Interviewer: A lone aspartate sits among the basic, polar and hydrophobic residues of this site, on a Clp ATPase C-terminal domain-containing protein from a Parcubacteria group bacterium.

The target sequence is MNRIDEIIIFNYLGKSEIKKIVNLELEKVVLRLKAKRINIRFTDKVKDFLAEKGFDPNLGARPLKRVIQQLILDPLALKIVTGEIKTSLPVLIDEDSGKIIFSLSEMKASKLREKVSTSSQ

The starting 63-residue minibinder is DEDEEEQDRRALERFRKIREKGKEIGSKELFRDAVVTYYDLIQVESEEVRELKEEILKEVEEQ

Backbone model:
């Protein structure tokens, strides 16, 4: 019986390459949400987390879409239906100790309103 | 493929939760926004998911 670890041979995808794939997939999400007037940003910490969760030695980055759905899109949808996330408010998506955190930037929204009021003179 | 099946299953469950919460909140705007946005974002090709999404949207417009 051949006991070769052939599966390990395909584990050459570097961490930086996986992160590039993560960035591309997240940019698609950002653009789709921007078209719906929802502005989001992802920290480097969450990108690293998604790269780690979304990579499989045998499948490469194929699990990434499922991981993004599970960790990002599913919670986001519930926050939209409950009114926690409103159009026009910036959202920062971060990671802390294995948990995805959605931070609403009410301070940034206030700053934008002040800027608009000042320039509308 | 196993990841696609999982995505479809999770999408169905999530749409059912959105339906439940949308009826509780009572805002057509938030309900519609969540359904349309989520469907656009998940990019699944499942006919079952599409049919459930359309069924829920009809319910939104009827209330």
């Amino acid at each position: 019986m051949n006991r070769i670890d052939e599966i390990i041979i395909f584990n050459y995808l570097g961490k930086s390459e996986i992160k590039k794939i993560v960035n591309l997939e997240l940019e698609k999400v950002v653009l789709r949400l921007k078209a719906k007037r929802i502005n989001i940003r992802f920290t480097d910490k969450v990108k690293d987390f998604l790269a780690e969760k979304g990579f499989d030695p045998n499948l490469g980055a194929r699990p990434l879409k499922r991981v993004i759905q599970q960790l990002i899109l599913d919670p986001l949808a519930l926050k939209i239906v409950t009114g926690e996330i409103k159009t026009s408010l910036p959202v920062l998506i971060d990671e802390d100790s294995g948990k995805i955190i959605f931070s609403l930037s009410e301070m940034k929204a206030s700053k934008l309103r002040e800027k608009v009021s000042t320039s509308s003179q | 493929d196993e990841d696609e099946e999982e995505q479809d299953r999770r999408a169905l469950e999530r749409f059912r939760k959105i339906r439940e919460k949308g009826k509780e909140i009572g805002s057509k705007e938030l309900f519609r926004d969540a359904v349309v946005t989520y469907y656009d974002l998940i990019q699944v090709e499942s006919e079952e998911v599409r049919e459930l999404k359309e069924e829920i949207l009809k319910e939104v417009e009827e209330q």

How do they meet?

Designer: The binder's first helix runs from target Arg66, past that aspartate, Asp74, to Val81. Its second returns across target Ile80 and Leu73 toward Arg32. All structures and effects on binding here are computed by a model, not measured. Each round alters the incumbent, the best binder so far.

Interviewer: We begin in the first helix, with glycine in place of Glu6, leucine for Arg14, alanine for Lys17 and proline for Ile18. What happens?

Designer: The originals touch target Arg66, Asp74, Ala77, Leu78 and Val81. The set is predicted to destabilize the complex greatly. Position 6 loses target Arg66, and Leu78 is left almost uncovered. Proline and glycine probably weaken the helix, though no substitution is isolated.

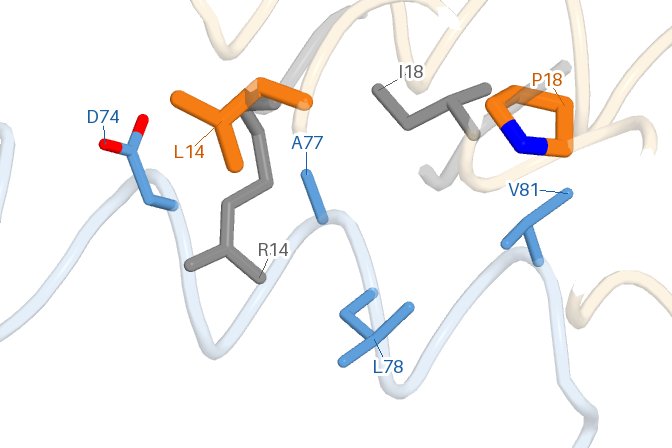
Leucine for Arg14 and proline for Ile18 near target Asp74, Leu78 and Val81, with old side chains gray, new ones orange and target residues blue. Here and below, any dashes link polar atoms that lie close in one sampled model; some don't hold up in repeat predictions, and the text doesn't count them.

Interviewer: And isoleucine in place of Ala34, in the second helix?

Designer: Ala34 rests against target Ile80 and Val81. Strong destabilization is predicted. Isoleucine also reaches target Ala77, but binder Ile18, Lys21 and Leu30 lose contacts nearby, suggesting that its bulk displaces them.

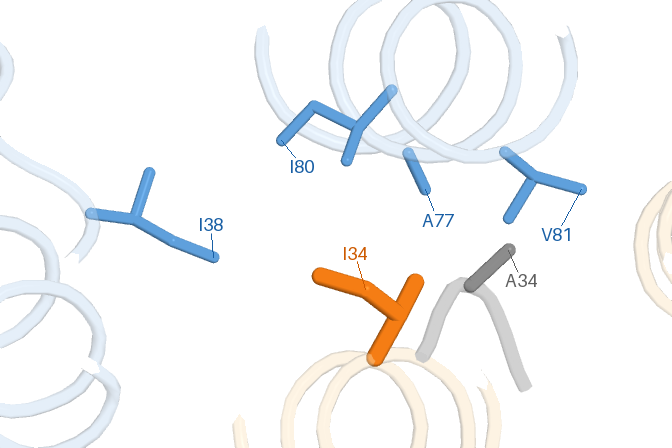
Isoleucine for Ala34 beside target Ala77, Ile80 and Val81.

Interviewer: What about serine in place of Asp1, glutamate for Asp3, lysine for Leu30 and glycine for Gln43?

Designer: The aspartates pair with target Arg62 and Arg66, Leu30 touches Val81 and Gly83, and Gln43 hydrogen-bonds to Arg32. The predicted complex is far less stable. No reliable arrangement emerges, so contacts cannot tell us why.

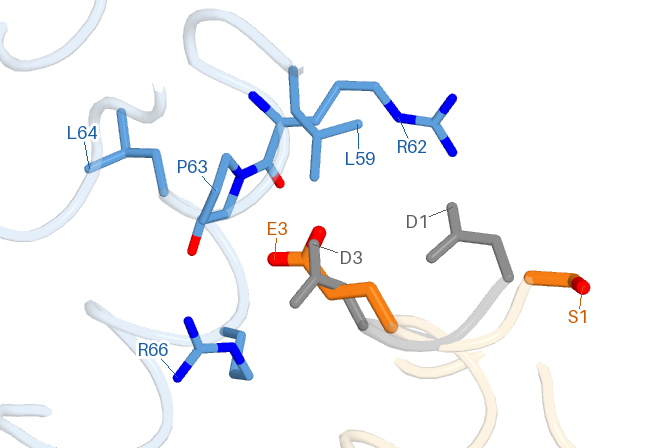
Glutamate for Asp3 and serine for Asp1, overlaid on the earlier pose near target Arg62 and Arg66.

Interviewer: Glutamate in place of Asp1, glycine for both Ala11 and Lys17, and valine for Gly22?

Designer: Asp1 pairs with target Arg62 and Lys17 meets Leu78, while Ala11 and Gly22 graze Gln69 and Val81. This is predicted to destabilize the complex severely. The binder's placement becomes uncertain, perhaps because the new glycines loosen its first helix.

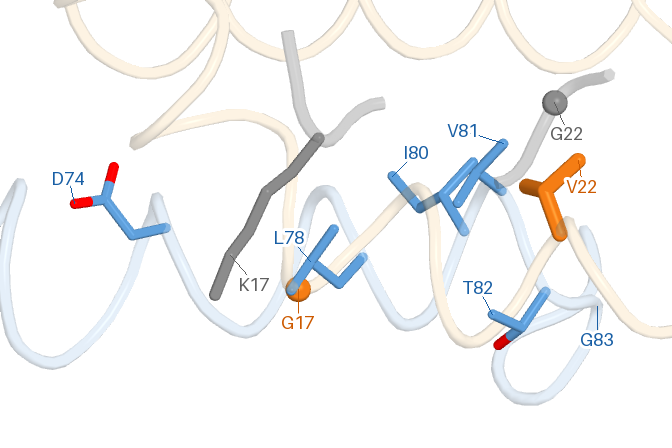
Valine for Gly22 and glycine for Lys17, overlaid on the earlier pose near target Leu78 and Val81.

Interviewer: How does glutamate in place of Val36 fare?

Designer: This second-helix valine only brushes target Lys36. The prediction is a large loss of stability. Glutamate finds no lasting partner, and packing shifts around target Ala77 and Val81. A nearby opposite charge is apparently not enough for a salt bridge.

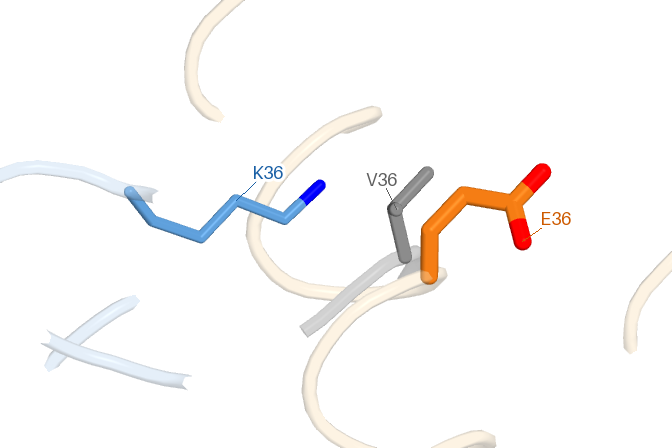
Glutamate for Val36 near target Lys36.

Interviewer: Next door, serine in place of Thr37?

Designer: Thr37 lies against target Lys36 and Ile80. Serine is predicted to destabilize the complex sharply, leaving no dependable pose. It keeps the hydroxyl but lacks the methyl group, which probably supplies important packing.

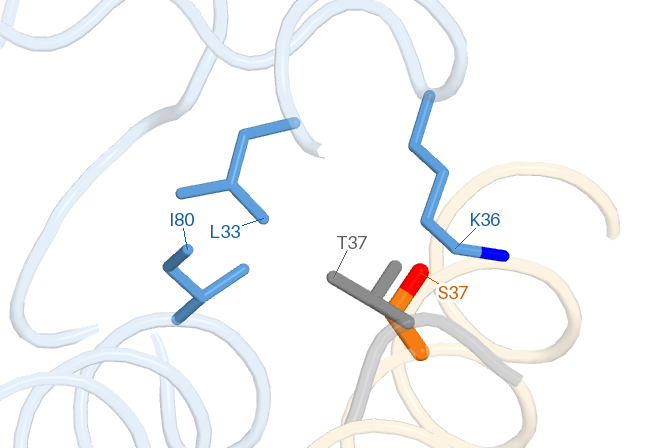
Serine for Thr37 near target Leu33, Lys36 and Ile80.

Interviewer: Asparagine in place of both Asp1 and Gln43, methionine for Lys17 and glutamine for Leu41?

Designer: Leu41 nestles among target Val29, Arg32, Leu33 and Leu73, and the others touch Arg62, Arg32 and Leu78. Predicted stability falls steeply, and the binder has no clear position. A polar amide may suit that largely hydrophobic pocket poorly, but the other substitutions could contribute.

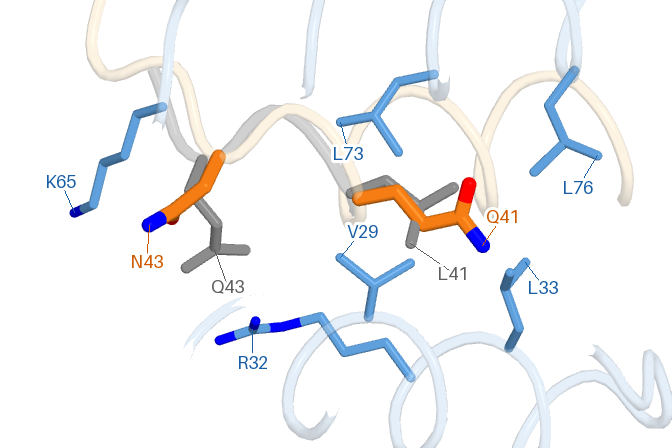
Glutamine for Leu41 and asparagine for Gln43, overlaid on the earlier pose near target Arg32, Leu33 and Leu73.

Interviewer: What does glutamate in place of Asp3 do alone?

Designer: Asp3, early in the first helix, forms a salt bridge with target Arg66. The substitution is predicted to stabilize the complex and joins the incumbent. Glutamate keeps the bridge and adds contact with target Pro63, plausibly through its extra methylene. The earlier set containing it therefore probably suffers from its other substitutions.

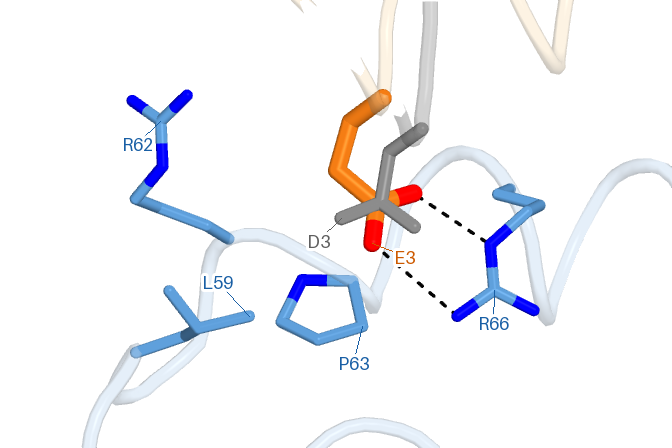
Glutamate for Asp3 near target Pro63 and Arg66.

Interviewer: And glutamate in place of Gln7, a turn along?

Designer: Gln7 lies along target Lys65, Arg66 and Gln69, with a backbone hydrogen bond to the last. The model predicts severe destabilization and cannot place the binder reliably. Despite the basic neighbours, partly burying a charge here may be costly.

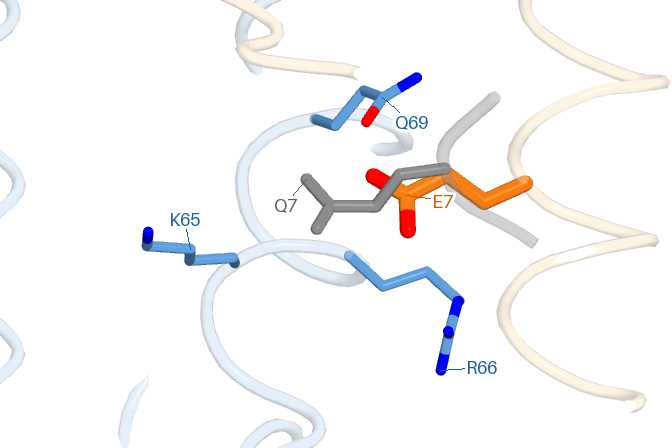
Glutamate for Gln7 near target Lys65, Arg66 and Gln69.

Interviewer: Arginine in place of Glu3, phenylalanine for Ile18, asparagine for Gly22 and isoleucine for Leu41?

Designer: Glu3 engages target Pro63 and Arg66, Ile18 meets Ala77, Gly22 skims Val81, and Leu41 occupies its pocket. Together these substitutions are predicted to destabilize the complex greatly. Without a trustworthy pose, repulsion between the new arginine and target Arg66 is only one possible cause.

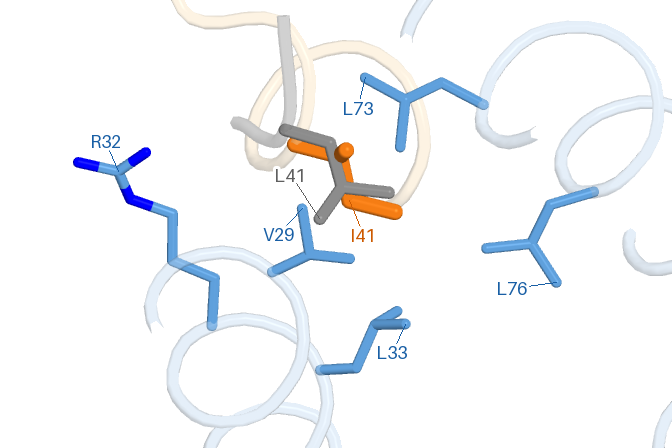
Isoleucine for Leu41, overlaid on the earlier pose near target Val29, Leu33 and Leu73.

Interviewer: Methionine in place of Gln7, glutamate for Lys17, lysine for Glu24 and alanine for Leu30?

Designer: Gln7 contacts target Lys65, Arg66 and Gln69, Lys17 meets Leu78, and Leu30 touches Val81 and Gly83. Glu24 has no regular partner. The combination is predicted to stabilize the complex, so all four carry forward. Met7 and Glu17 preserve their predecessors' contacts, Ala30 keeps target Val81, Lys24 stays free, and binder Lys21 gains target Leu78. Methionine may suit the aliphatic stems of its neighbours, but no single substitution can take the credit.

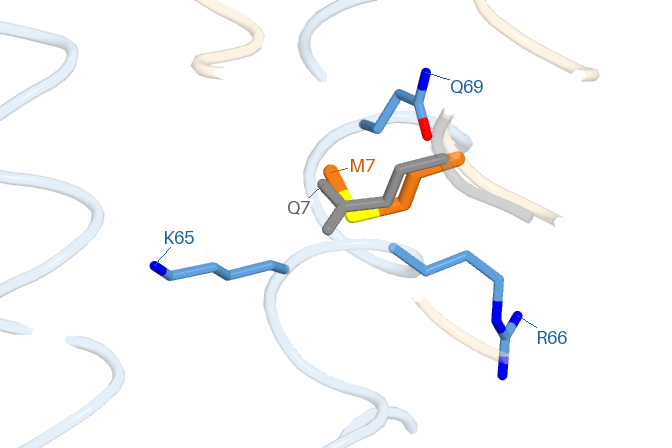
Methionine for Gln7 near target Lys65, Arg66 and Gln69.

Interviewer: What of histidine in place of Arg14, leucine for both Gly22 and Ile42, and glutamine for Asp40?

Designer: Arg14 bridges to target Asp74 and touches Leu78, while Asp40 bridges to Lys36. The other two make only glancing contact. A much less stable complex is predicted, with no settled pose. Giving up both charged partners is a plausible cause.

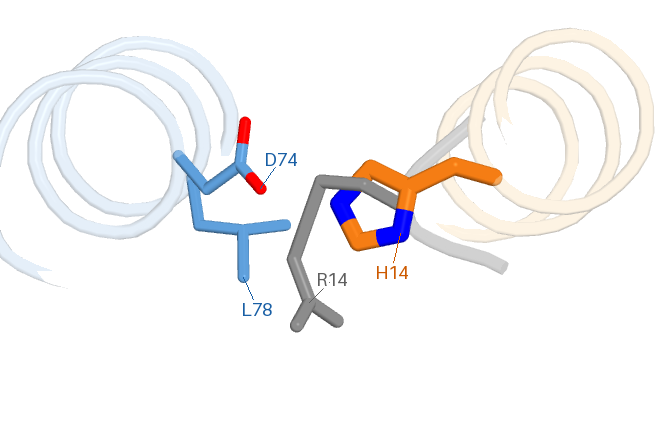
Histidine for Arg14 near target Asp74 and Leu78.

Interviewer: Serine in place of Glu3, isoleucine for Glu17, lysine for Phe31 and glutamate for Asp33?

Designer: Glu3 holds target Pro63 and Arg66, Glu17 meets Leu78, and Phe31 and Asp33 brush Val81 and Ile80. The predicted destabilization is large, and the geometry is unresolved. Serine cannot keep the salt bridge, and losing phenylalanine might disturb the binder's own packing.

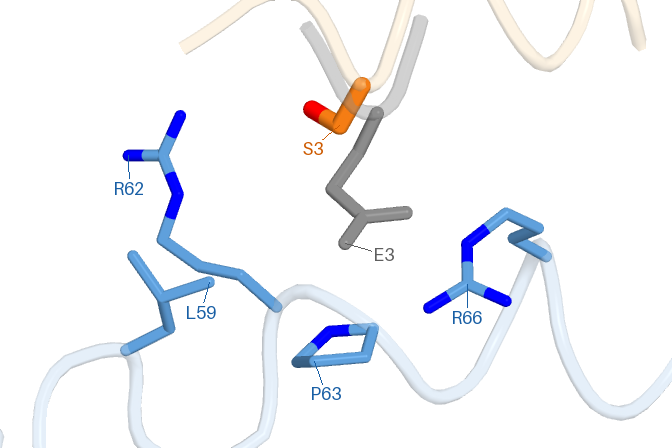
Serine for Glu3, overlaid on the earlier pose near target Pro63 and Arg66.

Interviewer: How about valine in place of Ala34?

Designer: The alanine still sits on target Ile80 and Val81. Valine is predicted to destabilize the complex. It adds target Ala77, while binder Ile18 and Lys21 come away from Val81. The penalty is milder than isoleucine's on the starting design, consistent with a tight space where extra bulk costs more than it adds.

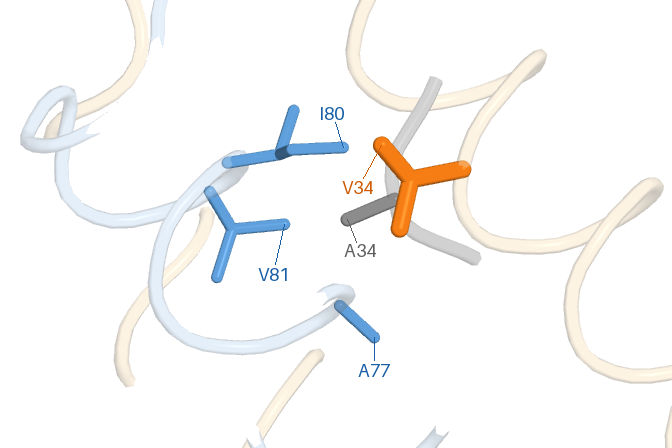
Valine for Ala34 beside target Ala77, Ile80 and Val81.

Interviewer: Alanine in place of Leu41, late in the second helix?

Designer: Leucine contacts target Val29, Arg32, Leu33 and Leu73. Predicted stability is essentially unchanged, and the incumbent stays. Alanine retains Leu33 and Leu73 and makes a backbone hydrogen bond to Arg32, while binder Thr37 picks up target Leu33 and Ile38. That resettling may offset the smaller side chain.

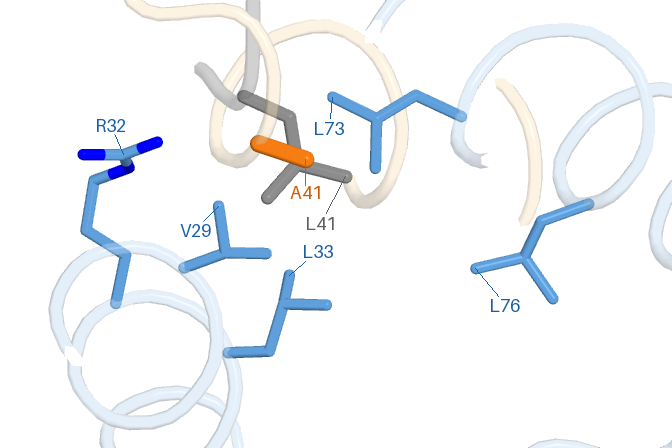
Alanine for Leu41 among target Val29, Arg32, Leu33 and Leu73.

Interviewer: And isoleucine in place of Leu41, by itself?

Designer: Starting from the same leucine contacts, this is predicted to destabilize the complex strongly. Isoleucine has the same partners as alanine, but binder Thr37 loses target Lys36 and Ile80, and binder Arg14 loses Leu78. Since alanine is tolerated, the trouble is probably branching close to the backbone.

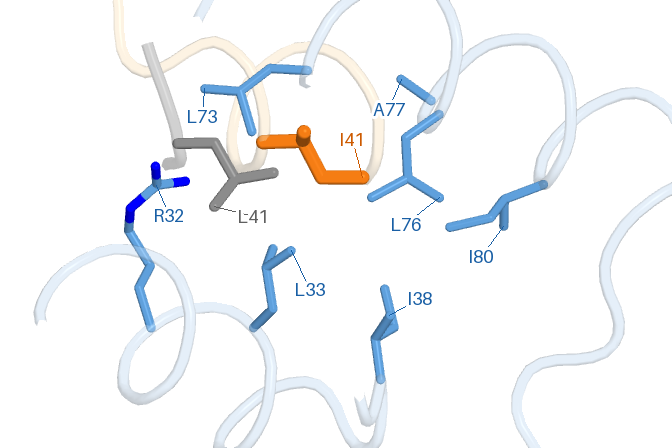
Isoleucine for Leu41 near target Arg32, Leu33, Leu73 and Ile80.

Interviewer: Leucine in place of Glu3, with histidine for each of Arg10, Tyr38 and Gln43?

Designer: Glu3 pairs with target Arg66, Arg10 pairs with Asp74, and Gln43 touches Arg32. Tyr38 hydrogen-bonds to target Gln69 and Asp74 while covering Leu73 and Ala77. The modelled complex is heavily destabilized and lacks a credible pose. Histidine may be too short to replace either partner of Asp74, though the effects cannot be separated.

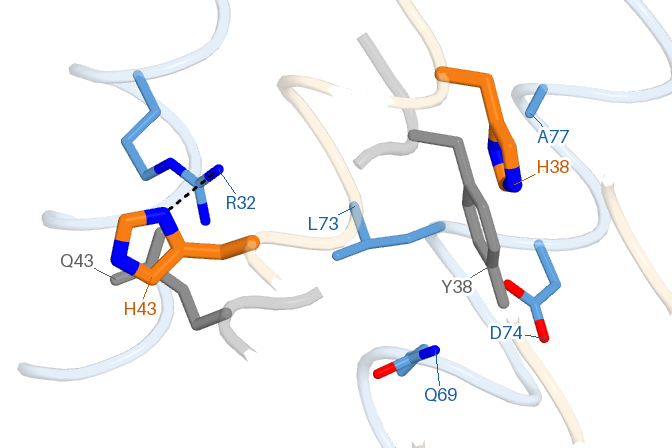
Histidine for Tyr38 and Gln43 near target Arg32, Gln69, Leu73 and Asp74.

Interviewer: What happens with leucine in place of Arg10?

Designer: Besides bridging to Asp74, this first-helix arginine touches target Gln69 and Gln70. The predicted effect is about neutral, so arginine stays. Leucine lies against target Arg66 and Gln70, and binder Ile42 gains contact with Gln69 as Tyr38 loses its hydrogen bond there. New packing may compensate, especially with binder Arg14 still serving Asp74.

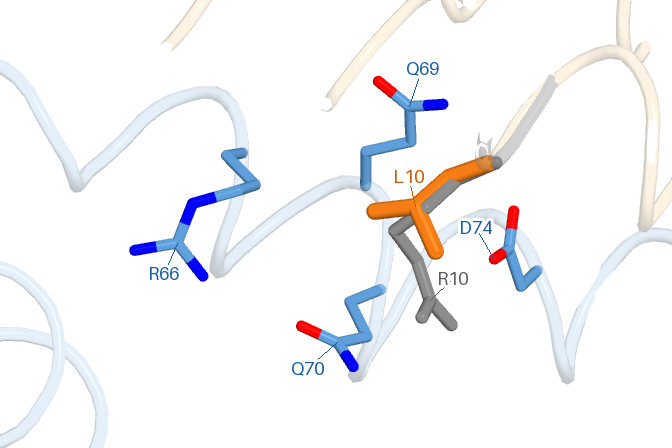
Leucine for Arg10 near target Arg66, Gln69, Gln70 and Asp74.

Interviewer: Which design comes out best overall?

Designer: The incumbent, with the sequence DEEEEEMDRRALERFREIREKGKKIGSKEAFRDAVVTYYDLIQVESEEVRELKEEILKEVEEQ

It carries glutamate in place of Asp3, methionine for Gln7, glutamate for Lys17, lysine for Glu24 and alanine for Leu30. Together they are predicted to stabilize the complex greatly relative to the start, and the interface is modelled with confidence.

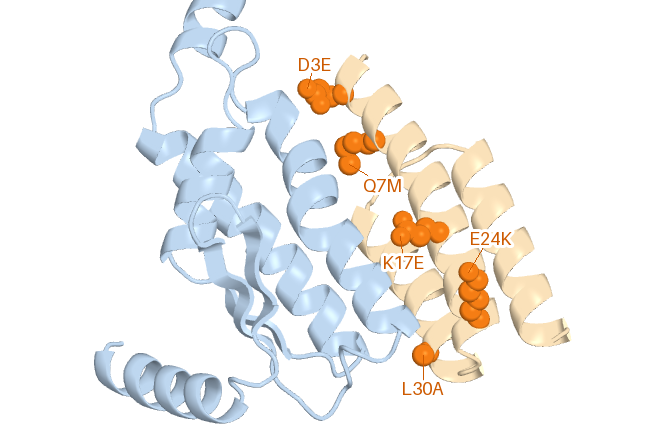
The whole final complex, with the target pale blue, the binder pale orange and side chains that differ from the start as orange spheres.

Interviewer: So what does this target want from a binder?

Designer: The predictions favor an acidic N-terminus facing target Arg62 and Arg66, especially the longer reach of glutamate at binder position 3. Position 7 prefers an uncharged side chain, methionine or glutamine, to glutamate. In the best model, binder Arg14 and Tyr38 engage target Asp74, and binder Asp40 pairs with target Lys36, although none of those three is varied alone. Position 10 accepts arginine or leucine.

Along the hydrophobic surface, the predictions favor a close fit: a small alanine at binder position 34, threonine with its methyl group at 37, and leucine or alanine at 41. They argue against beta-branched residues at 34 and 41, glutamate at 7 or 36, and, less certainly, new glycines or prolines within the first helix.